# Designing a nanobody against the transcriptional regulator MraZ

Target, MraZ: MQTDYFERKLDDKRRLTIPAELRAEFASGVVLTRGFGKYLHLYPQQIWDREVESALTGSILDERVADLNVKFRRGKTASALDQKQGRVTIEQHLLDYAGIDREVVAVRAGEYFRLIAAENAE

Starting nanobody, numbered sequentially along the chain: DVQLVESGGGLVQPGGSLRLSCAASESIARMIFIAWYRQGPGEQRELVAVIMFAGETMYADSVKGRFTISRDNAKNMVYLLMSNLRPEDTAVYYCNRLSGEPWGQGTQVTVSS

Backbone model:
Amino acid sequence: MQTDYFERKLDDKRRLTIPAELRAEFASGVVLTRGFGKYLHLYPQQIWDREVESALTGSILDERVADLNVKFRRGKTASALDQKQGRVTIEQHLLDYAGIDREVVAVRAGEYFRLIAAENAE
Amino acid sequence: DVQLVESGGGLVQPGGSLRLSCAASESIARMIFIAWYRQGPGEQRELVAVIMFAGETMYADSVKGRFTISRDNAKNMVYLLMSNLRPEDTAVYYCNRLSGEPWGQGTQVTVSS
């Protein structure tokens, strides 16, 4: 079963509970980055390593690849999914960037998700 | 092994417009990044625009506001709409994944009065 959309309320420790059916996708870890607007990207670690990190591995001397690297790495966090409760902490600076208070909508975008403040979702 | 074939280039006057197309031989759904590059006479190939699966974009400063990259994941197509073209935009344009191999033959754009 492929979950393309879910809504969650962050707990008091800024943790997002990943739906049980998605936890296998995040077994290797969770990467959070800024989006290109007021939202975040949420990647399974394996997808980040295979599809994003490798694509950004080019000449750092290419100014446009370097700009893209800065965009994706500024404020990036990587962590393990809490195995018992399936939670991941979203650092405050990322919540501030995306304008997320407590209620989050996650929307699948191929192999990654957008995390959006619920009041800004569609 | 996805092959990307560029088309749509041509001769155009300054101020004109062209739309470049990039046709993929297979699904581009796993290609998080797809990009247009260009290479002018005697120059190194440079990144012009990037688009992610869900439509996020980034542009070189020299084309920002004039060029628009788009992708149709269902049709396995990527496009570059070029407006207000300048002689400096004259180049062979290439479509590729961001890491850049293999390269296609590209499509020539010539902006001349």
């Amino acid at each position: 079963m492929q979950t393309d959309y879910f809504e969650r309320k962050l707990d008091d420790k800024r943790r997002l509970t990943i739906p049980a059916e998605l936890r296998a996708e995040f077994a290797s870890g969770v990467v959070l980055t800024r989006g290109f607007g007021k939202y975040l990207h949420l990647y399974p670690q394996q997808i980040w390593d295979r599809e994003v990190e490798s694509a950004l591995t080019g000449s750092i001397l290419d100014e446009r690849v370097a700009d893209l690297n800065v965009k994706f790495r500024r404020g990036k966090t990587a962590s393990a999914l809490d195995q018992k409760q399936g939670r991941v902490t979203i650092e405050q600076h990322l919540l501030d960037y995306a304008g997320i208070d407590r209620e989050v909508v996650a929307v699948r975008a191929g192999e990654y998700f957008r995390l959006i403040a619920a009041e800004n979702a569609e | 092994d996805v092959q990307l074939v560029e088309s749509g280039g041509g001769l155009v006057q300054p101020g004109g417009s062209l739309r470049l197309s990039c046709a993929a031989s297979e699904s581009i759904a796993r290609m998080i990044f797809i990009a247009w590059y260009r290479q002018g006479p005697g120059e190194q190939r440079e990144l012009v625009a990037v688009i992610m699966f869900a439509g996020e974009t980034m542009y070189a400063d020299s084309v920002k506001g004039r060029f628009t990259i788009s992708r149709d994941n269902a049709k396995n197509m990527v496009y570059l709409l070029m407006s207000n073209l300048r002689p400096e935009d004259t180049a062979v344009y290439y479509c590729n994944r961001l890491s850049g191999e293999p390269w296609g033959q590209g499509t020539q754009v010539t902006v001349s009065s």

All structures and binding changes here are predictions from a computer model, not measurements.

## Phe33 to Leu, Ala54 to Lys

Q: The nanobody's Phe33, in CDR1, rests against target Val52, Ala55, Leu68 and Phe72. Its Ala54, in CDR2, makes a backbone hydrogen bond to target Arg114. Were they Leu and Lys, how would the candidate fare against the starting design, our template?

A: Worse, by prediction. Leu33 reaches only target Val52 and Phe72, probably underfilling this hydrophobic patch. Lys54 touches target Ala109 but loses the hydrogen bond. A new salt bridge from binder Arg97 to target Glu51 does not compensate.

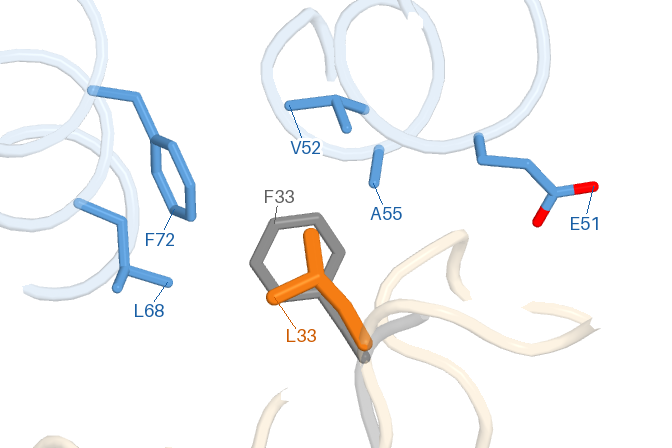
Phe33 to Leu near target Val52, Ala55, Leu68 and Phe72, with the old side chain gray, the new one orange and target residues blue. These views use one predicted model apiece and draw its polar contacts as dashes; the text follows the consensus of the predictions, so the two can differ.

## Ile32 to Lys, Phe33 to Tyr

Q: Ile32 lies against target Glu51 and Tyr112, next to Phe33. How does binding shift, if at all, with Lys32 and Tyr33?

A: Predicted binding drops sharply, and the model cannot place the nanobody reliably. Adding a charge and a hydroxyl to closely packed nonpolar positions may be costly.

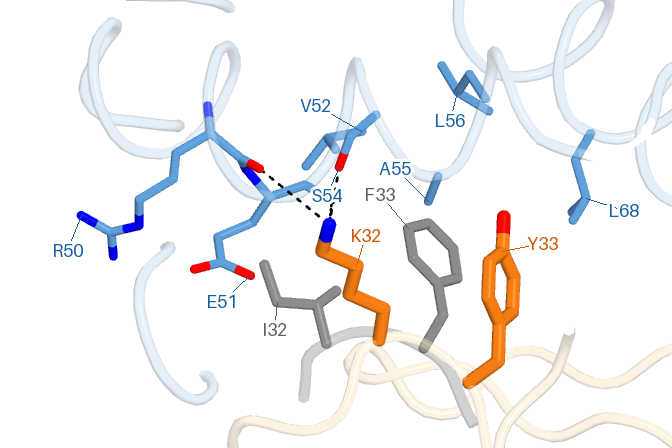
Ile32 to Lys and Phe33 to Tyr, near target Glu51, Val52, Ala55 and Leu68.

## Phe33 to Asn, Phe53 to Val

Q: Phe33 covers the hydrophobic patch, while Phe53 in CDR2 lies over target Ala109 and Gly110. Is binding preserved with Asn33 and Val53?

A: No, it is predicted to be greatly reduced, with no dependable pose. Both rings give way to smaller side chains, one polar, which probably strips away nonpolar contact.

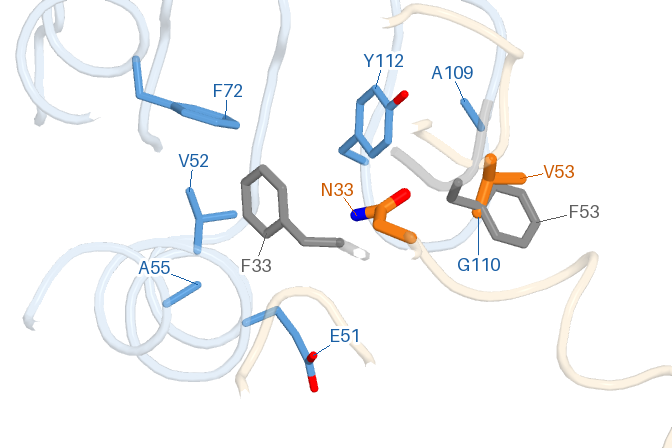
Phe33 to Asn and Phe53 to Val, near target Val52, Phe72, Ala109 and Gly110.

## Phe33 to Tyr, Phe53 to Met

Q: In what direction, if any, would binding move with Tyr replacing Phe33 on the hydrophobic patch and Met replacing Phe53 over target Ala109 and Gly110?

A: Steeply downward in the model, and the pose is uncertain. Tyr's hydroxyl may not suit the patch, or flexible Met may substitute poorly for a flat ring.

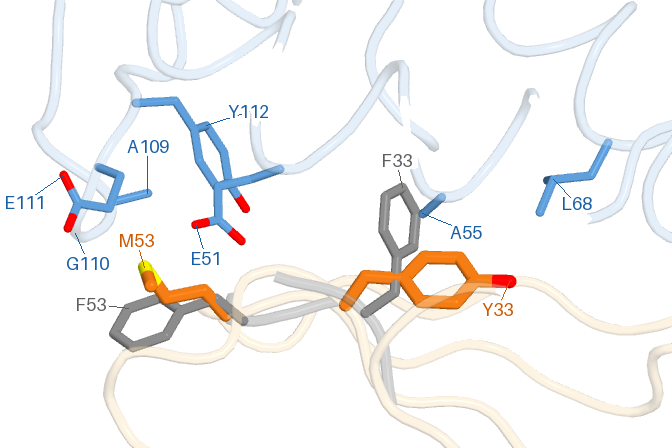
Phe33 to Tyr and Phe53 to Met, near target Ala55, Leu68, Ala109 and Gly110.

## Arg30 to Tyr, Ile32 to Gly, Leu98 to Gly

Q: Arg30 sits near the similarly charged target Arg50, Ile32 meets target Glu51 and Tyr112, and Leu98 in CDR3 touches target Ala55. Were they Tyr, Gly and Gly, how would the candidate compare with the template?

A: It is expected to fare far worse, and no convincing complex emerges. Any relief of charge repulsion is probably outweighed by removing the Ile and Leu side chains.

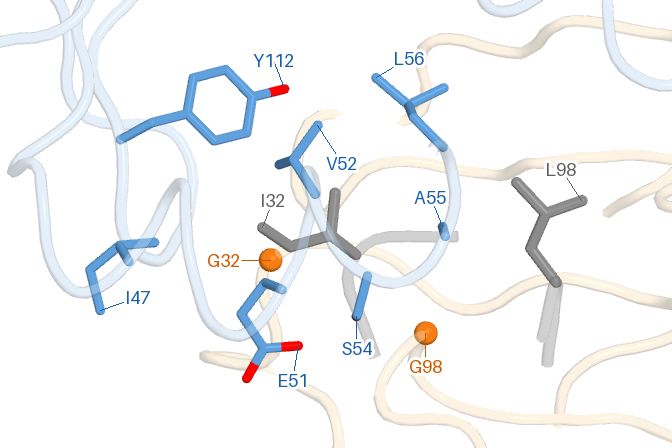
Ile32 to Gly and Leu98 to Gly, near target Glu51, Ala55 and Tyr112.

## Met52 to Gly, Leu98 to Arg

Q: Met52 in CDR2 nestles among target Phe36, His41, Phe72 and Tyr112, and Leu98 touches target Ala55. How does binding shift with Gly52 and Arg98?

A: Computed binding falls a long way, leaving the placement unclear. Gly would leave the aromatic pocket empty, while Arg brings charge to a nonpolar contact.

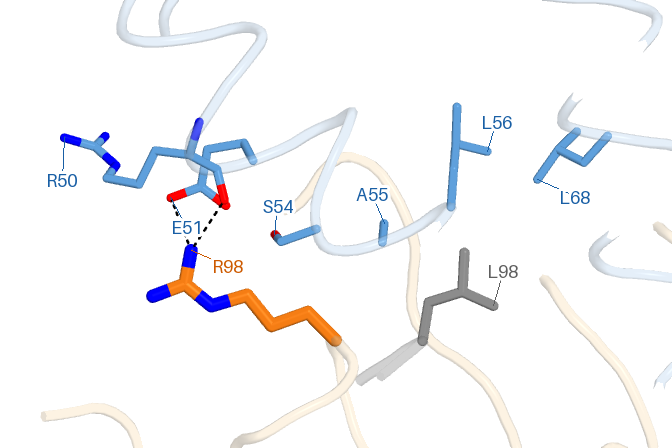
Leu98 to Arg, near target Arg50, Glu51, Ser54 and Ala55.

## Arg30 to Tyr, Phe33 to Lys, Ala54 to Asp

Q: Arg30 neighbors target Arg50, Phe33 covers the hydrophobic patch, and Ala54's backbone bonds to target Arg114. Is binding preserved with Tyr30, Lys33 and Asp54?

A: No, the model predicts a large loss and offers no trustworthy pose. Burying Lys in the patch is a plausible cause, though the other mutations may contribute.

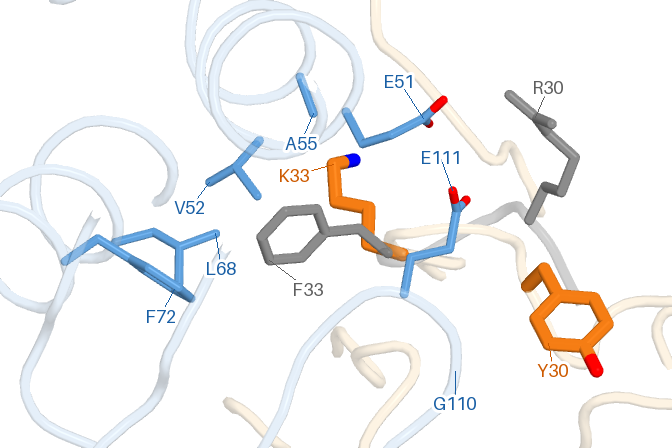
Arg30 to Tyr and Phe33 to Lys, laid onto the earlier design's pose near target Glu51, Val52, Leu68 and Phe72.

## Ile32 to Phe, Phe33 to His

Q: Ile32 contacts target Glu51 and Tyr112, and Phe33 the hydrophobic patch. Which way would Phe32 and His33 move binding?

A: Far downward, according to the prediction, with the binding mode unresolved. A ring may crowd position 32, and His is probably too polar to replace Phe33.

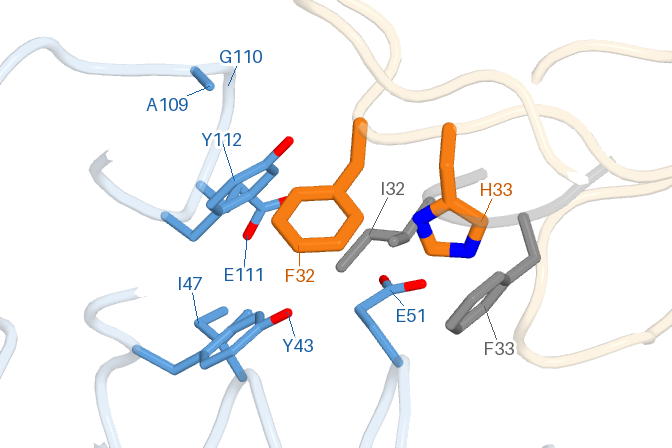
Ile32 to Phe and Phe33 to His, near target Tyr43, Ile47, Glu51 and Tyr112.

## Met52 to Ala, Ser99 to Asp

Q: Met52 fills the aromatic pocket, while Ser99 in CDR3 only grazes target Ser54 and Ala55. Were they Ala and Asp, how would the candidate fare against the template?

A: Much worse, the model suggests, and it settles on no firm pose. Ala is probably too short for the pocket; Asp99's share is unknown.

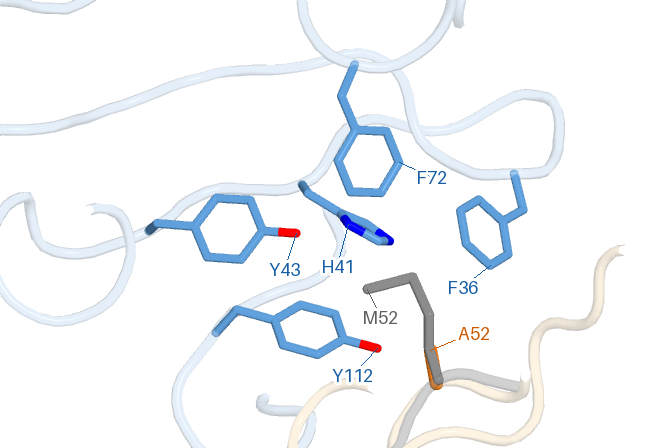
Met52 to Ala, near target Phe36, His41, Phe72 and Tyr112.

## Ala54 to Gly, Glu56 to Asp

Q: Ala54's backbone bonds to target Arg114. Glu56, also in CDR2, leans on target Phe36 and Arg114, forms a salt bridge with the latter, and hydrogen-bonds to target Tyr39, His41 and Tyr112. How does binding shift with Gly54 and Asp56?

A: Predicted binding shifts upward, making this candidate the template. Asp56 keeps the salt bridge and the bonds to target Tyr39 and His41, and lies against Phe36 and Tyr39. It gives up target Tyr112, but Gly54's backbone now bonds to that residue as well as Arg114. Glycine's flexibility may let the loop sit closer, though the mutations are not tested separately.

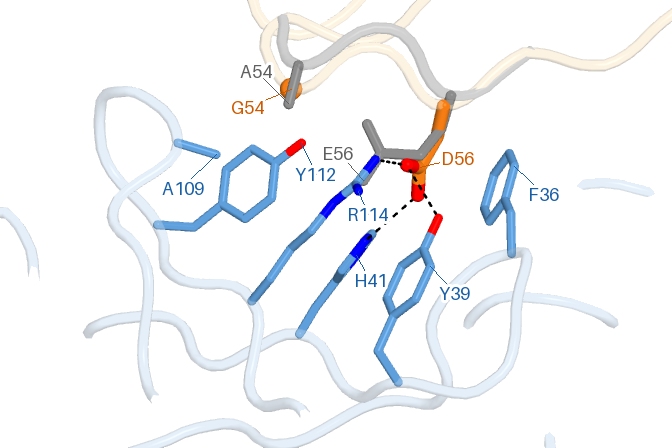
Glu56 to Asp and Ala54 to Gly, near target Tyr39, His41, Tyr112 and Arg114.

## Asp56 to Glu, Thr57 to Tyr, Ser99 to Asn

Q: Asp56 engages target Phe36, Tyr39, His41 and Arg114. Thr57 brushes target Phe36, and Ser99 skims target Ala55, Gly58 and Ser59. Is binding preserved with Glu56, Tyr57 and Asn99?

A: Preserved and improved in the model, so this becomes the template. Glu56 regains the hydrogen bond to target Tyr112, while Tyr57 still hardly meets Phe36. Asn99 bonds to the backbone of target Ala55 and rests on Gly58, so its longer polar side chain may firm up a loose contact. Binder Arg30 also gains contact with target Glu111.

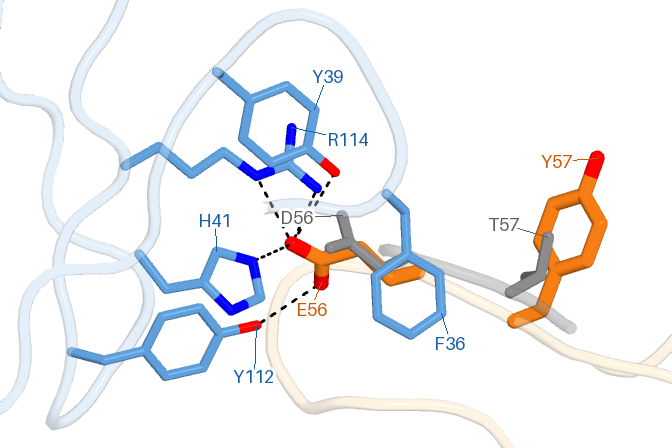
Asp56 to Glu and Thr57 to Tyr, near target Phe36, Tyr39, His41, Tyr112 and Arg114.

## Phe33 to Ile, Phe53 to Asp, Tyr57 to Phe

Q: Phe33 now contacts target Val52, Ala55 and Phe72, Phe53 covers target Ala109 and Gly110, and Tyr57 brushes target Phe36. In what direction would Ile33, Asp53 and Phe57 move binding?

A: Downward, by prediction. Ile33 scarcely reaches the patch, Asp53 trades its packing for a hydrogen bond to the backbone of target Glu111, and Phe57 remains peripheral. Among other shifts, binder Met52 loses target His41, while binder Ile32 gains target Val52 and Glu111. The lost aromatic packing probably outweighs the gains.

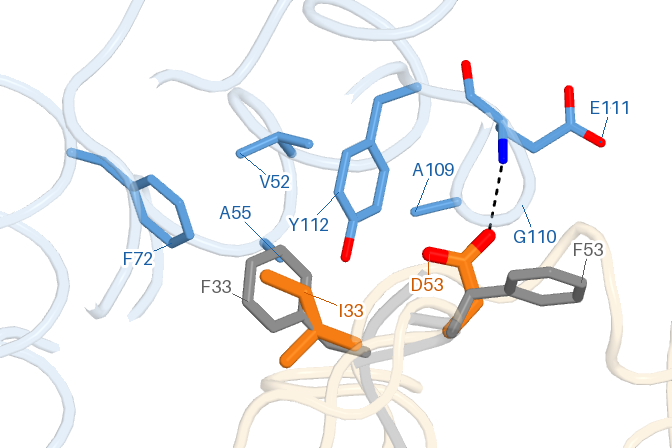
Phe53 to Asp and Phe33 to Ile, near target Val52, Phe72, Gly110 and Glu111.

## Met52 to Leu, Gly54 to Ser

Q: Met52 occupies the aromatic pocket, and Gly54's backbone bonds to target Tyr112 and Arg114. Were they Leu and Ser, how would the candidate compare with the template?

A: It is predicted to be far worse. Ser54 still hydrogen-bonds to both partners, but Leu52 keeps only target Phe36, which binder Met58 now touches too. Branched Leu seems unable to reach where the longer, flexible Met does.

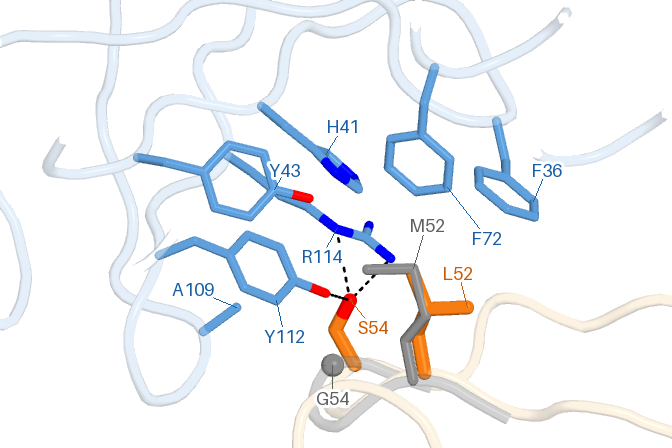
Met52 to Leu and Gly54 to Ser, near target Phe36, His41, Phe72, Tyr112 and Arg114.

## Ile32 to His, Met58 to Phe

Q: Ile32 contacts target Glu51 and Tyr112, and Met58 in CDR2 lies along target Asp67 and Leu68. How does binding shift with His32 and Phe58?

A: Modelled binding falls steeply. Yet both positions keep their partners, Phe58 adds target Arg64, and binder Glu46 forms a salt bridge with that arginine. Binder Arg30 does lose target Glu111, but the contacts do not explain so large a drop.

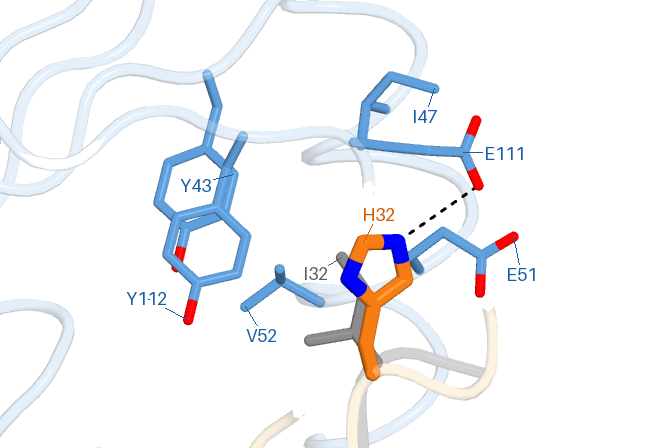
Ile32 to His, near target Ile47, Glu51 and Tyr112.

## Met31 to Arg, Glu56 to Asp

Q: Met31 in CDR1 makes only glancing contact with target Glu51. Glu56 engages target Phe36, Tyr39, His41, Tyr112 and Arg114. Is binding preserved with Arg31 and Asp56?

A: Yes, and it is expected to improve, so this candidate becomes the template. Arg31 forms a salt bridge with target Glu51. Asp56 releases target Tyr112, keeps its other partners and adds a bond to the backbone of Phe36. Binder Arg30 leaves both target Glu111 and the repelling Arg50. Better charge pairing plausibly helps, although neither mutation is isolated.

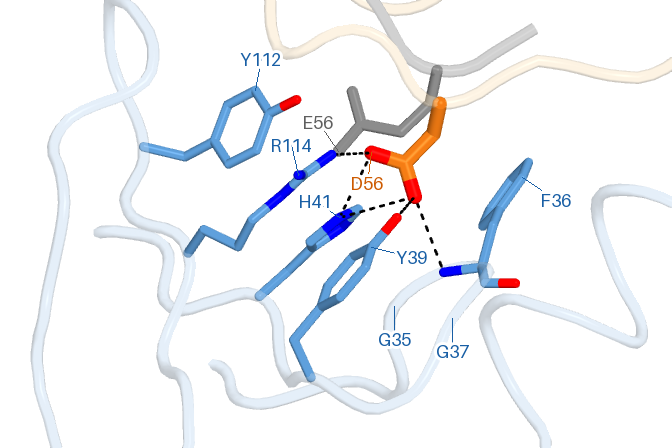
Glu56 to Asp, near target Phe36, Tyr39, His41 and Arg114.

## Phe33 to Leu, Val50 to Glu, Asp56 to Val

Q: Phe33 covers the hydrophobic patch, Val50 in CDR2 touches target Leu68, and Asp56 bonds to target Phe36, Tyr39, His41 and Arg114. Which way would Leu33, Glu50 and Val56 move binding?

A: Sharply downward in the prediction, with no reliable pose, so the template stays. Val cannot supply Asp's side-chain bonds, Glu puts charge beside a leucine, and Leu33 is smaller than Phe. Any of these could contribute.

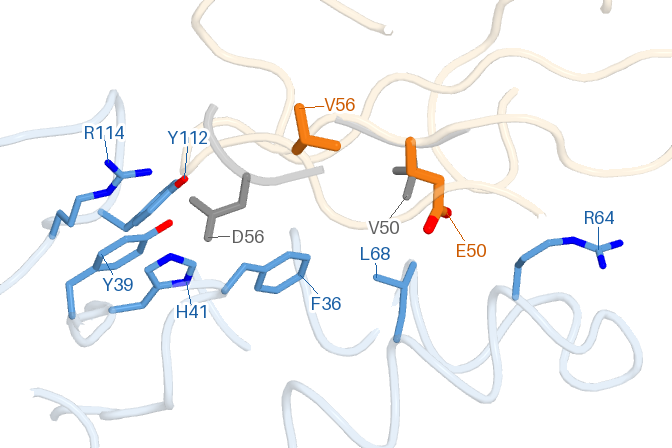
Asp56 to Val and Val50 to Glu, laid onto the earlier design's pose near target Tyr39, His41, Leu68 and Arg114.

## What MraZ wants from a binder

The best design carries Met31 to Arg, Ala54 to Gly, Glu56 to Asp, Thr57 to Tyr and Ser99 to Asn. It is predicted to bind far better than the starting nanobody, with a confidently modelled interface.

Its sequence: DVQLVESGGGLVQPGGSLRLSCAASESIARRIFIAWYRQGPGEQRELVAVIMFGGDYMYADSVKGRFTISRDNAKNMVYLLMSNLRPEDTAVYYCNRLNGEPWGQGTQVTVSS

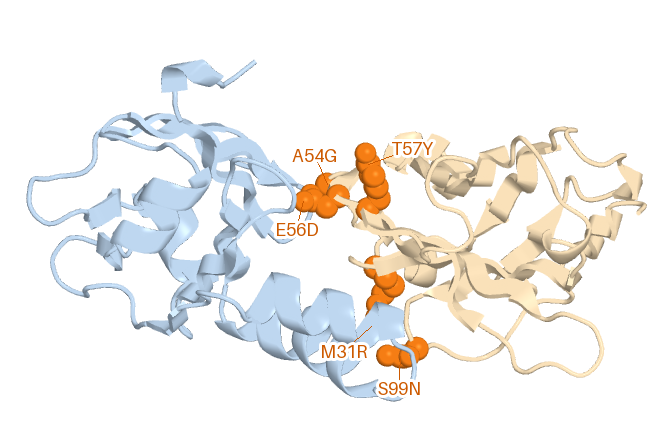
The final complex, with the target pale blue, the binder pale orange and side chains that differ from the start as orange spheres.

The predictions favor keeping the binder's nonpolar core: Phe33 against target Val52, Ala55 and Phe72, Met52 in the aromatic pocket, Ile32 against target Glu51 and Tyr112, and Phe53 over target Ala109 and Gly110. Binder Val50, Met58 and Leu98 extend this packing, while framework Leu47 and Ala60 meet target Arg64.

Around that core, they favor matched polar groups. Position 56 suits an acid facing target Tyr39, His41 and Arg114, with both Asp and Glu appearing in improved candidates. Gly54 offers backbone bonds to target Tyr112 and Arg114, Arg31 pairs with target Glu51, and Asn99 reaches the backbone of target Ala55.

They disfavor shrinking the core side chains or making them polar, and even candidates carrying Tyr33 or Leu52 fare much worse. Because mutations always come in groups, these preferences for individual positions remain inferences.